The target is HypA from Chloroflexota, a maturation factor that helps deliver nickel to hydrogenases. The binder is a 126-residue nanobody. Every structure and outcome here is a model prediction, and experiments might show something different.

Target sequence: MHELAVTQSILEIANRHASEAGATKVTGIYIKIGRLSSIVDDSVEFYWDIISQDTLSEGAKLHFDRVPARLHCLDCNTDFEMKDELAPCPHCGSINLKVISGDEFWLESIEIEKETGEPV

Starting nanobody: EVQLVESGGGLVQAGDSLRLSCTASGRTSSIHNTAWFRQAPGKEREFVSVIRLFNGRTDYADSVRGRFSISADSAKNTVYLQMNSLKPEDTAVYYCAVTTRLYLAPVSKEFFYDHWGQGTQVTVSS

Folding the sequences together gives this model.
Amino acid sequence: MHELAVTQSILEIANRHASEAGATKVTGIYIKIGRLSSIVDDSVEFYWDIISQDTLSEGAKLHFDRVPARLHCLDCNTDFEMKDELAPCPHCGSINLKVISGDEFWLESIEIEKETGEPV
Amino acid sequence: EVQLVESGGGLVQAGDSLRLSCTASGRTSSIHNTAWFRQAPGKEREFVSVIRLFNGRTDYADSVRGRFSISADSAKNTVYLQMNSLKPEDTAVYYCAVTTRLYLAPVSKEFFYDHWGQGTQVTVSS
């Protein structure tokens, strides 16, 4: 299960960083998804509800941000951004392209609570 | 909401020291990193130093490493930048800024910082 393995990795990373920072709870999870990634948000949320139980991250709100792909033209060495669909290099029209980024998925940041952060 | 006030700027001679202060108010429990940036006339704003408040870890731009020191006094919600051996090229408006999310990567870029002070002028004459 592609989304389960990814969701487990995010949960482990979030809980580890939250614990190191002295958190009592993780309230938000901020995830970047490359435009070329096959990861489905709803599948991640489904698995999160199951696997996060009894962890610091139980009940955390998931935030997904799709980011444009970044490409390198191998013919003219121009870097450029592709938002919606694959297109030739805008500078020279080449299709000889390398993906720099935009097919990955990662945890960017978390929101946490600490014991003393909740005054009366 | 987090509010930041810088102080301690001024006119000094090359080789002098200054200490800048950044005092936070409001929802200070949400602050994870406090950083200093600076902007010289006609230049882009650049990273100077950062402290991660929960563990005290610090980092510095190469241009100031060994001369500047960042520290925090959590009781006063204040972060200090001690600037020693000042040079004319250190002349800039110095800004403090904070992150209110816990980022997993190093936070040396402006876009990580969601609250900024108004800035304080530091001028180093030769």

The site combines a helical face of HypA, including Ile13, His17, Glu20 and Ala21, with strand residues Tyr30 and Leu107 to Ile112. Numbering is sequential along each chain, not by an antibody scheme. All swaps are in the nanobody and are made on the baseline, the best design so far.

Q: Is the design with S29T, F54Y, Y103H and L104Y predicted to be a weaker or stronger partner than the starting baseline?

A: Much weaker, it appears. In the baseline's CDR3, Tyr103 rests on target Glu108 and Ser109, while Leu104 lies against target His17 and Leu107 and shares a backbone hydrogen bond with Glu108. The variant has no reliable placement. Burying a hydroxyl at 104 may be costly, but these swaps cannot be judged separately.

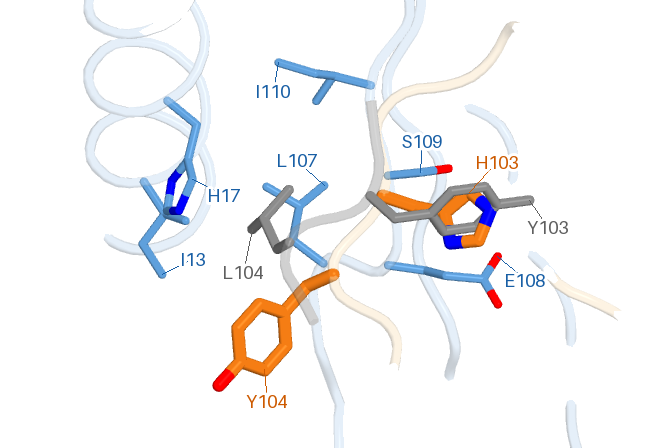
L104Y and Y103H overlaid on the earlier pose near target His17 and Glu108, with old side chains gray, new ones orange and target residues blue. Dashes in these pictures mark polar contacts in a single prediction; a bond that most other predictions lack is treated as absent in the text.

Q: Is H32M with F54Y favourable or unfavourable for predicted binding?

A: Favourable, and this becomes the baseline. In CDR1, Met32 packs against target Ile112 as histidine did. In CDR2, Tyr54 keeps phenylalanine's contact with target Ala21 but not with Glu20. Flexible, nonpolar methionine plausibly suits an isoleucine neighbour, though either swap could supply the gain.

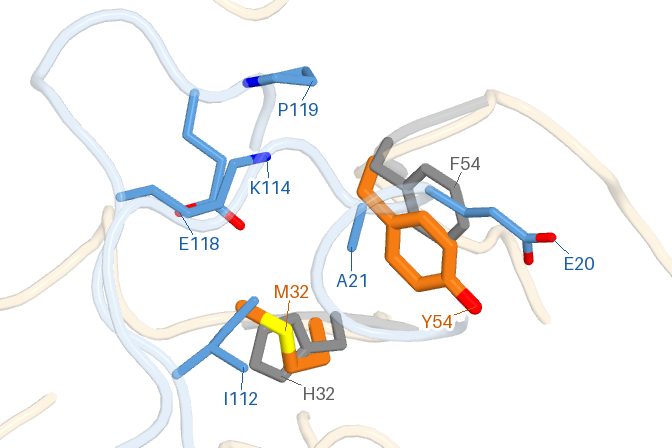
F54Y and H32M beside target Glu20, Ala21 and Ile112.

Q: Do M32H, L102A, A105G and F112L give better predicted affinity than the baseline?

A: No, far poorer, and the model finds no dependable pose. Binder Leu102 had packed against target Ile110 and bonded to it backbone to backbone. Alanine offers much less packing surface, a possible cause alongside the loss of Met32. Binder Ala105 and Phe112 had no lasting target contact.

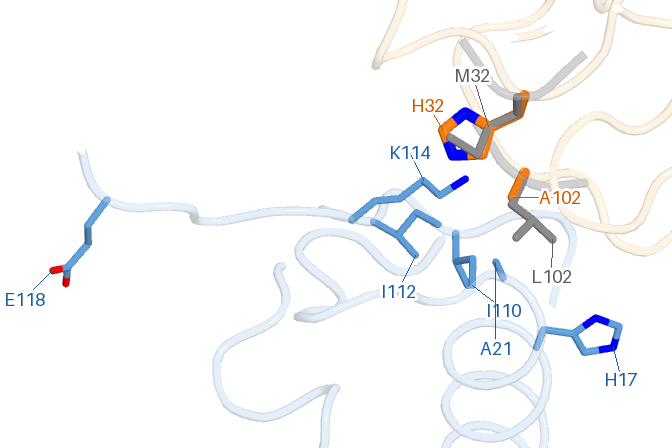
L102A and M32H with target Ile110 and Ile112.

Q: Does L102W alone favour or disfavour binding in the model?

A: It strongly disfavours binding. Leucine's grip on target Ile110 gives way to an uncertain placement. Tryptophan is also hydrophobic, so its bulk is the likelier problem, perhaps holding the two backbones apart.

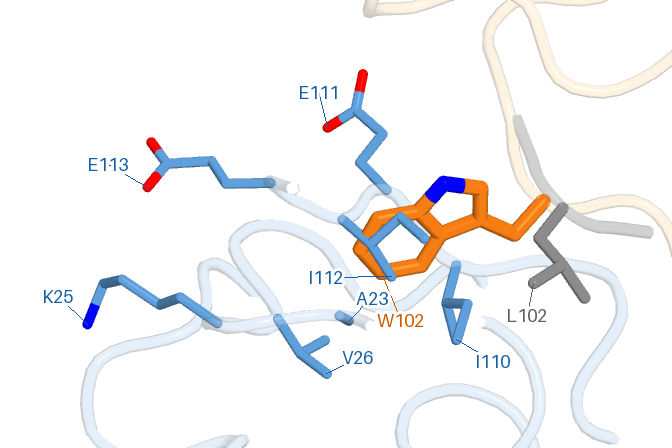
L102W overlaid on the earlier pose near target Val26, Ile110 and Ile112.

Q: Claim: the L102Q design and the baseline are predicted to bind about equally. True or false?

A: False; the variant is predicted to bind far worse, again without a settled pose. Glutamine is near leucine in size but brings a polar amide toward target Ile110. The position seems to need nonpolar character as well as fit.

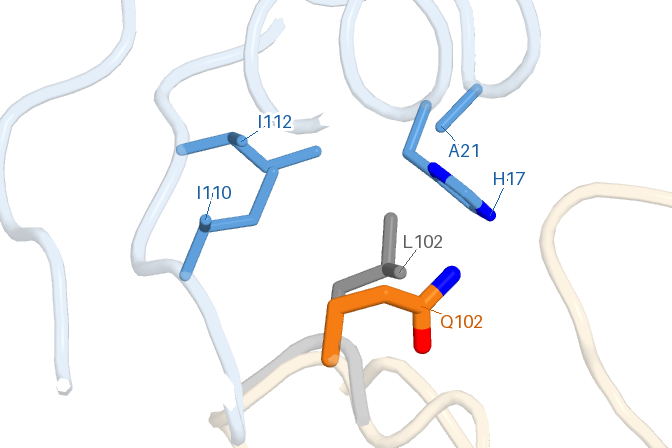
L102Q overlaid on the earlier pose beside target Ile110 and Ile112.

Q: Is the L102I design a weaker or stronger predicted partner for HypA?

A: Stronger, it appears, and the swap is kept. Ile102 preserves the backbone bond and packing with target Ile110 and also reaches target Ile112. Isoleucine has leucine's volume but branches closer to the backbone, which probably improves the fit and suits a strand-like conformation.

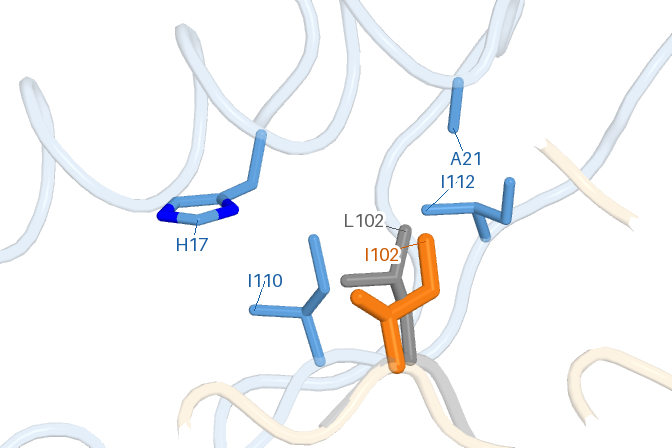
L102I beside target Ile110 and Ile112.

Q: Is T100V with Y103R predicted to be favourable or unfavourable for binding?

A: Very unfavourable. Val100 loses threonine's faint contact with target Glu111. Arg103 forms a salt bridge with target Glu108 in place of tyrosine's packing on Glu108 and Ser109. Exposed charge pairs often gain little over contact with water, but the contacts do not explain so large a drop.

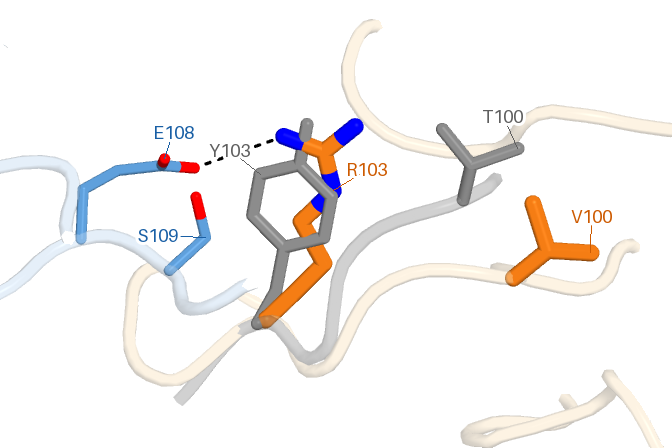
Y103R and T100V with target Glu108 and Ser109.

Q: Do R101L and L104V improve on the baseline's computed affinity?

A: No, it is far poorer, with no trustworthy pose. Binder Arg101 had lain across target Tyr30, Ser109 and Glu111, with a hydrogen bond to Ser109 and a salt bridge to Glu108. Leucine's side chain can make neither bond. Valine also shortens the reach of 104 toward target His17 and Leu107, so both swaps are suspects.

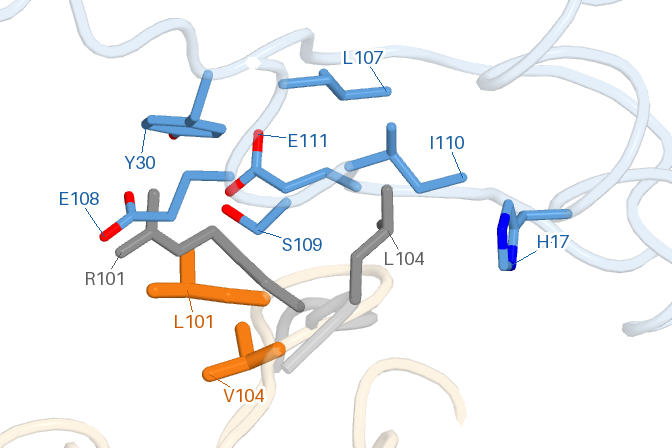
R101L and L104V overlaid on the earlier pose near target His17, Tyr30 and Leu107 to Glu111.

Q: Do S29V, Y103I, L104F and F111M together favour or disfavour predicted binding?

A: They favour it, and all four enter the baseline. The pose shifts. Phe104 keeps leucine's contacts and backbone bond while spreading onto target Ile13, Glu108, Ser109 and Ile110, and the unchanged binder Phe112 now meets target Glu108. Ile103 only grazes the strand where tyrosine packed, Val29 brushes target Lys114, and Met111 makes no steady contact. A ring filling the space between helix and strand is an attractive explanation, though no design isolates it.

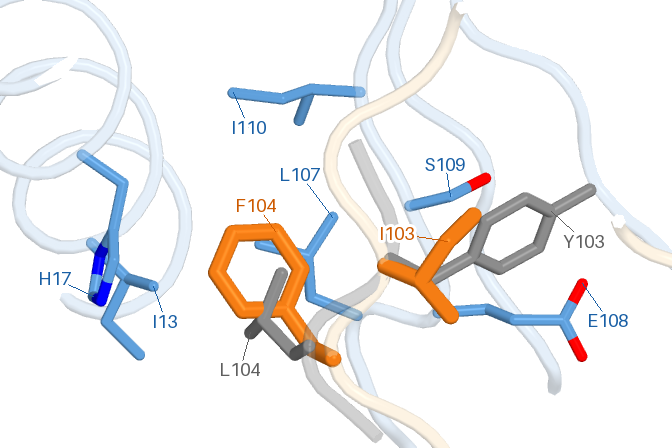
L104F and Y103I with target Ile13, His17 and Leu107 to Ile110.

Q: Claim: F112R leaves predicted binding about the same. True or false?

A: False; it is predicted to bind worse, so Phe112 stays. Arginine trades the ring's packing against target Glu108 for a salt bridge with it. The new pair apparently fails to repay the lost packing and the cost of shedding water.

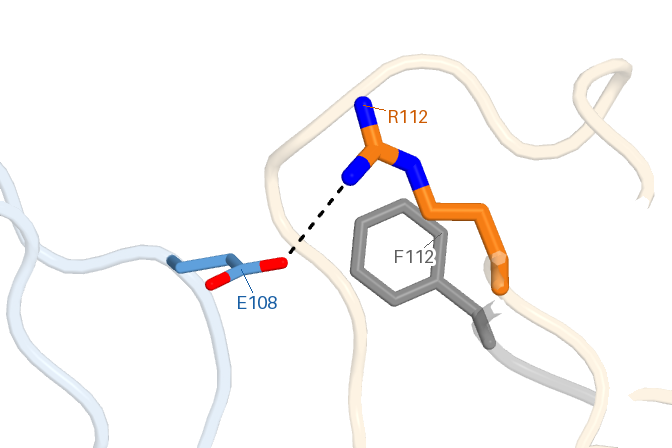
F112R beside target Glu108.

Q: Is the design with R27P, Y54S, F104W and F112W a weaker or stronger partner in the model?

A: Much weaker, it appears. Binder Trp104 keeps phenylalanine's contacts, Trp112 adds target Ser109, and Val29 gains a backbone hydrogen bond to target Lys114. However, Ser54 loses target Ala21, and Pro27 loses arginine's light touch on target Val120. Those losses, or strain from proline or the larger rings, may outweigh the added contacts.

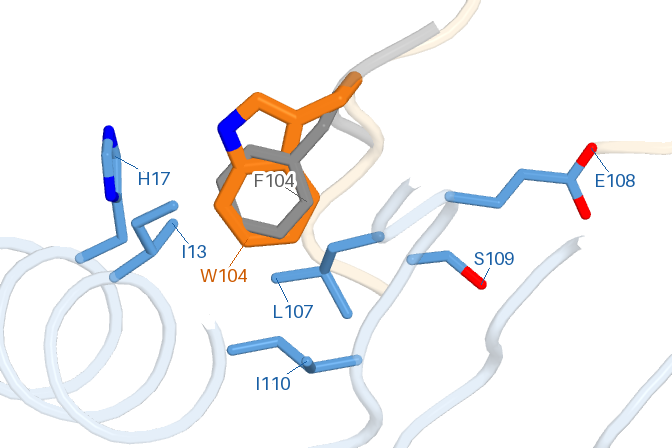
F104W with target Ile13, His17 and Leu107 to Ile110.

Q: Is R27D with F104R favourable or unfavourable for computed binding?

A: Strongly unfavourable, and the placement becomes uncertain. Binder Arg27 had only skimmed target Val120, whereas Phe104 sat among target Ile13, Leu107 and Ile110. A charge in that nonpolar setting is the more plausible cause, although the charge reversal at 27 may contribute.

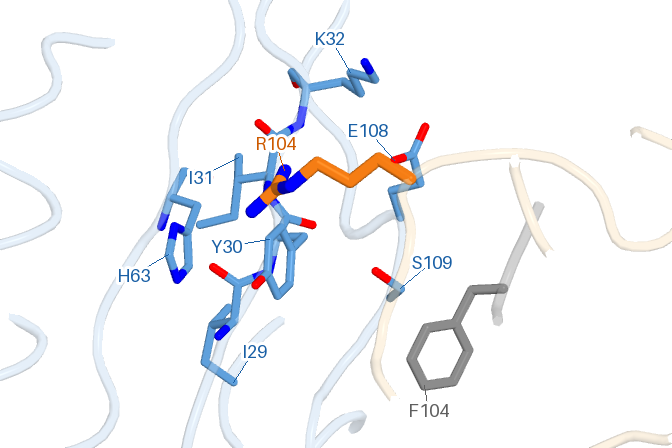
F104R overlaid on the earlier pose near target Tyr30, Glu108 and Ser109.

Q: Do Y54W and N55R give better predicted affinity than the baseline?

A: No, poorer. Trp54 keeps target Ala21 and adds His17, while Arg55 turns asparagine's marginal contact with target Glu20 into a salt bridge. The contacts alone do not explain the decline, but once more a new charge pair comes without a better design.

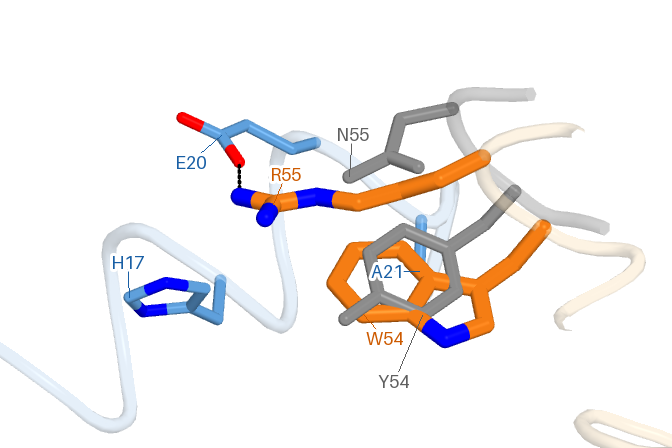
Y54W and N55R beside target His17, Glu20 and Ala21.

Q: Does I102T with F112L favour or disfavour modelled binding?

A: It heavily disfavours binding, leaving no reliable pose. Threonine keeps isoleucine's branching but is smaller and presents a hydroxyl to target Ile110 and Ile112. Leucine removes the binder ring that rested on target Glu108. The result agrees with a need for nonpolar packing at 102, without isolating it.

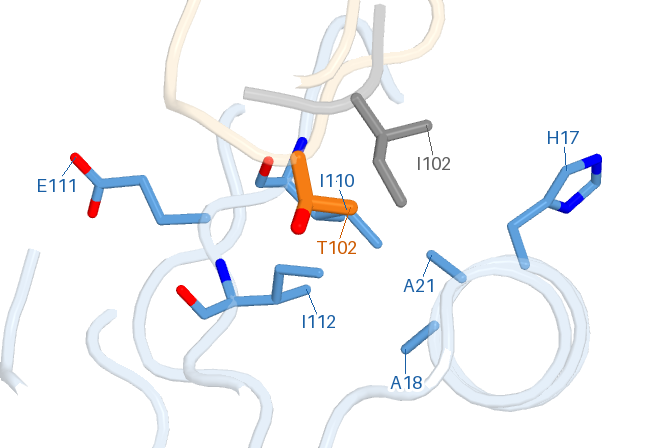
I102T overlaid on the earlier pose near target Ala21, Ile110 and Ile112.

Q: Claim: the design with R101I and I102V and the baseline have about equal predicted affinity. True or false?

A: False; the variant is predicted to bind far worse and cannot be placed with confidence. Isoleucine lacks Arg101's long reach over target Tyr30 and its hydrogen bond to Ser109. Valine trims a carbon from the side chain facing target Ile110 and Ile112. Either loss could matter.

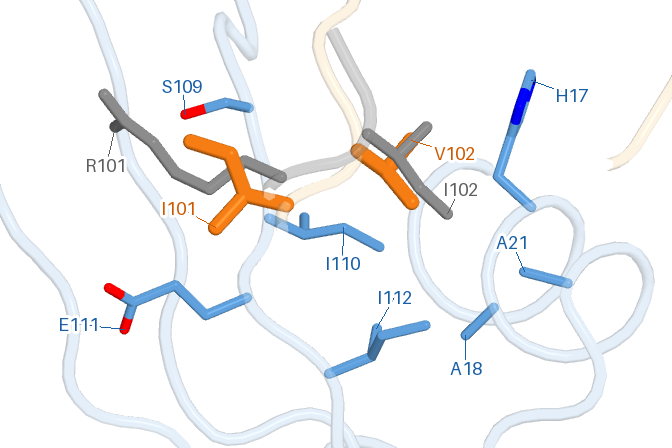
I102V and R101I with target His17, Ala21 and Ser109 to Ile112.

Q: Is the design with V29F, N55Y, I102Y and F104N expected to be a weaker or stronger partner?

A: Far weaker, it appears, with no convincing pose. Binder positions 29 and 55 had been peripheral, beside target Lys114 and Glu20. Tyr102 may crowd target Ile110, as tryptophan seemed to, and small, polar Asn104 probably cannot replace the ring between helix and strand.

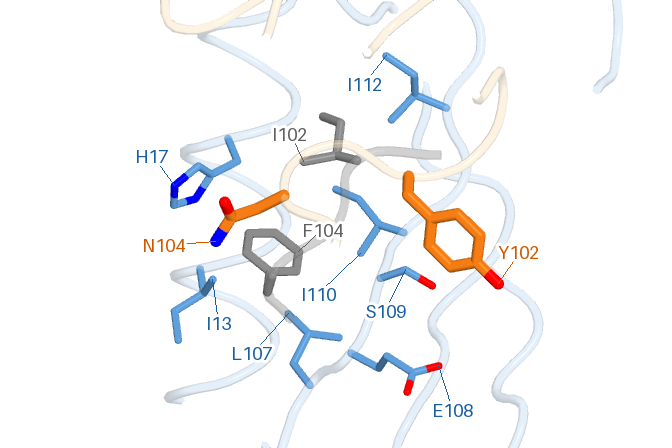
F104N and I102Y overlaid on the earlier pose near target Ile13, His17, Leu107 and Ile110.

The best design carries S29V, H32M, F54Y, L102I, Y103I, L104F and F111M. It is predicted to bind far better than the start, with moderate confidence in its interface.

Final nanobody: EVQLVESGGGLVQAGDSLRLSCTASGRTVSIMNTAWFRQAPGKEREFVSVIRLYNGRTDYADSVRGRFSISADSAKNTVYLQMNSLKPEDTAVYYCAVTTRIIFAPVSKEMFYDHWGQGTQVTVSS

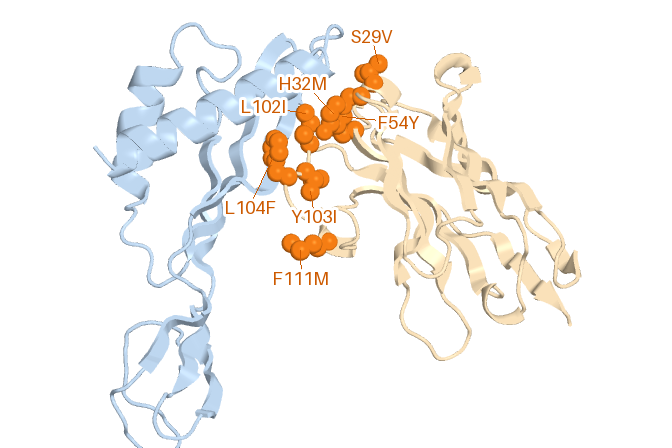
The final complex, with the target pale blue, the binder pale orange and side chains that differ from the start as orange spheres.

The predictions favour a CDR3 that bonds to HypA's strand through the backbones of binder positions 102 and 104. Position 102 wants a medium-sized aliphatic side chain against target Ile110 and Ile112, with isoleucine the best tried. At 104, the favoured design places phenylalanine among target Ile13, His17, Leu107 and Ile110. Binder Arg101 spans target Tyr30 and Ser109 to Glu111 and appears worth keeping, though it is never swapped alone. Around this core, binder Met32 meets target Ile112, Tyr54 covers target Ala21, and Phe112 rests on target Glu108.

The predictions argue against bulky or polar residues at 102 and, less directly, against small or polar ones at 104. They also discourage adding arginines to pair with target Glu20 or Glu108, since every design that does so falls behind its baseline.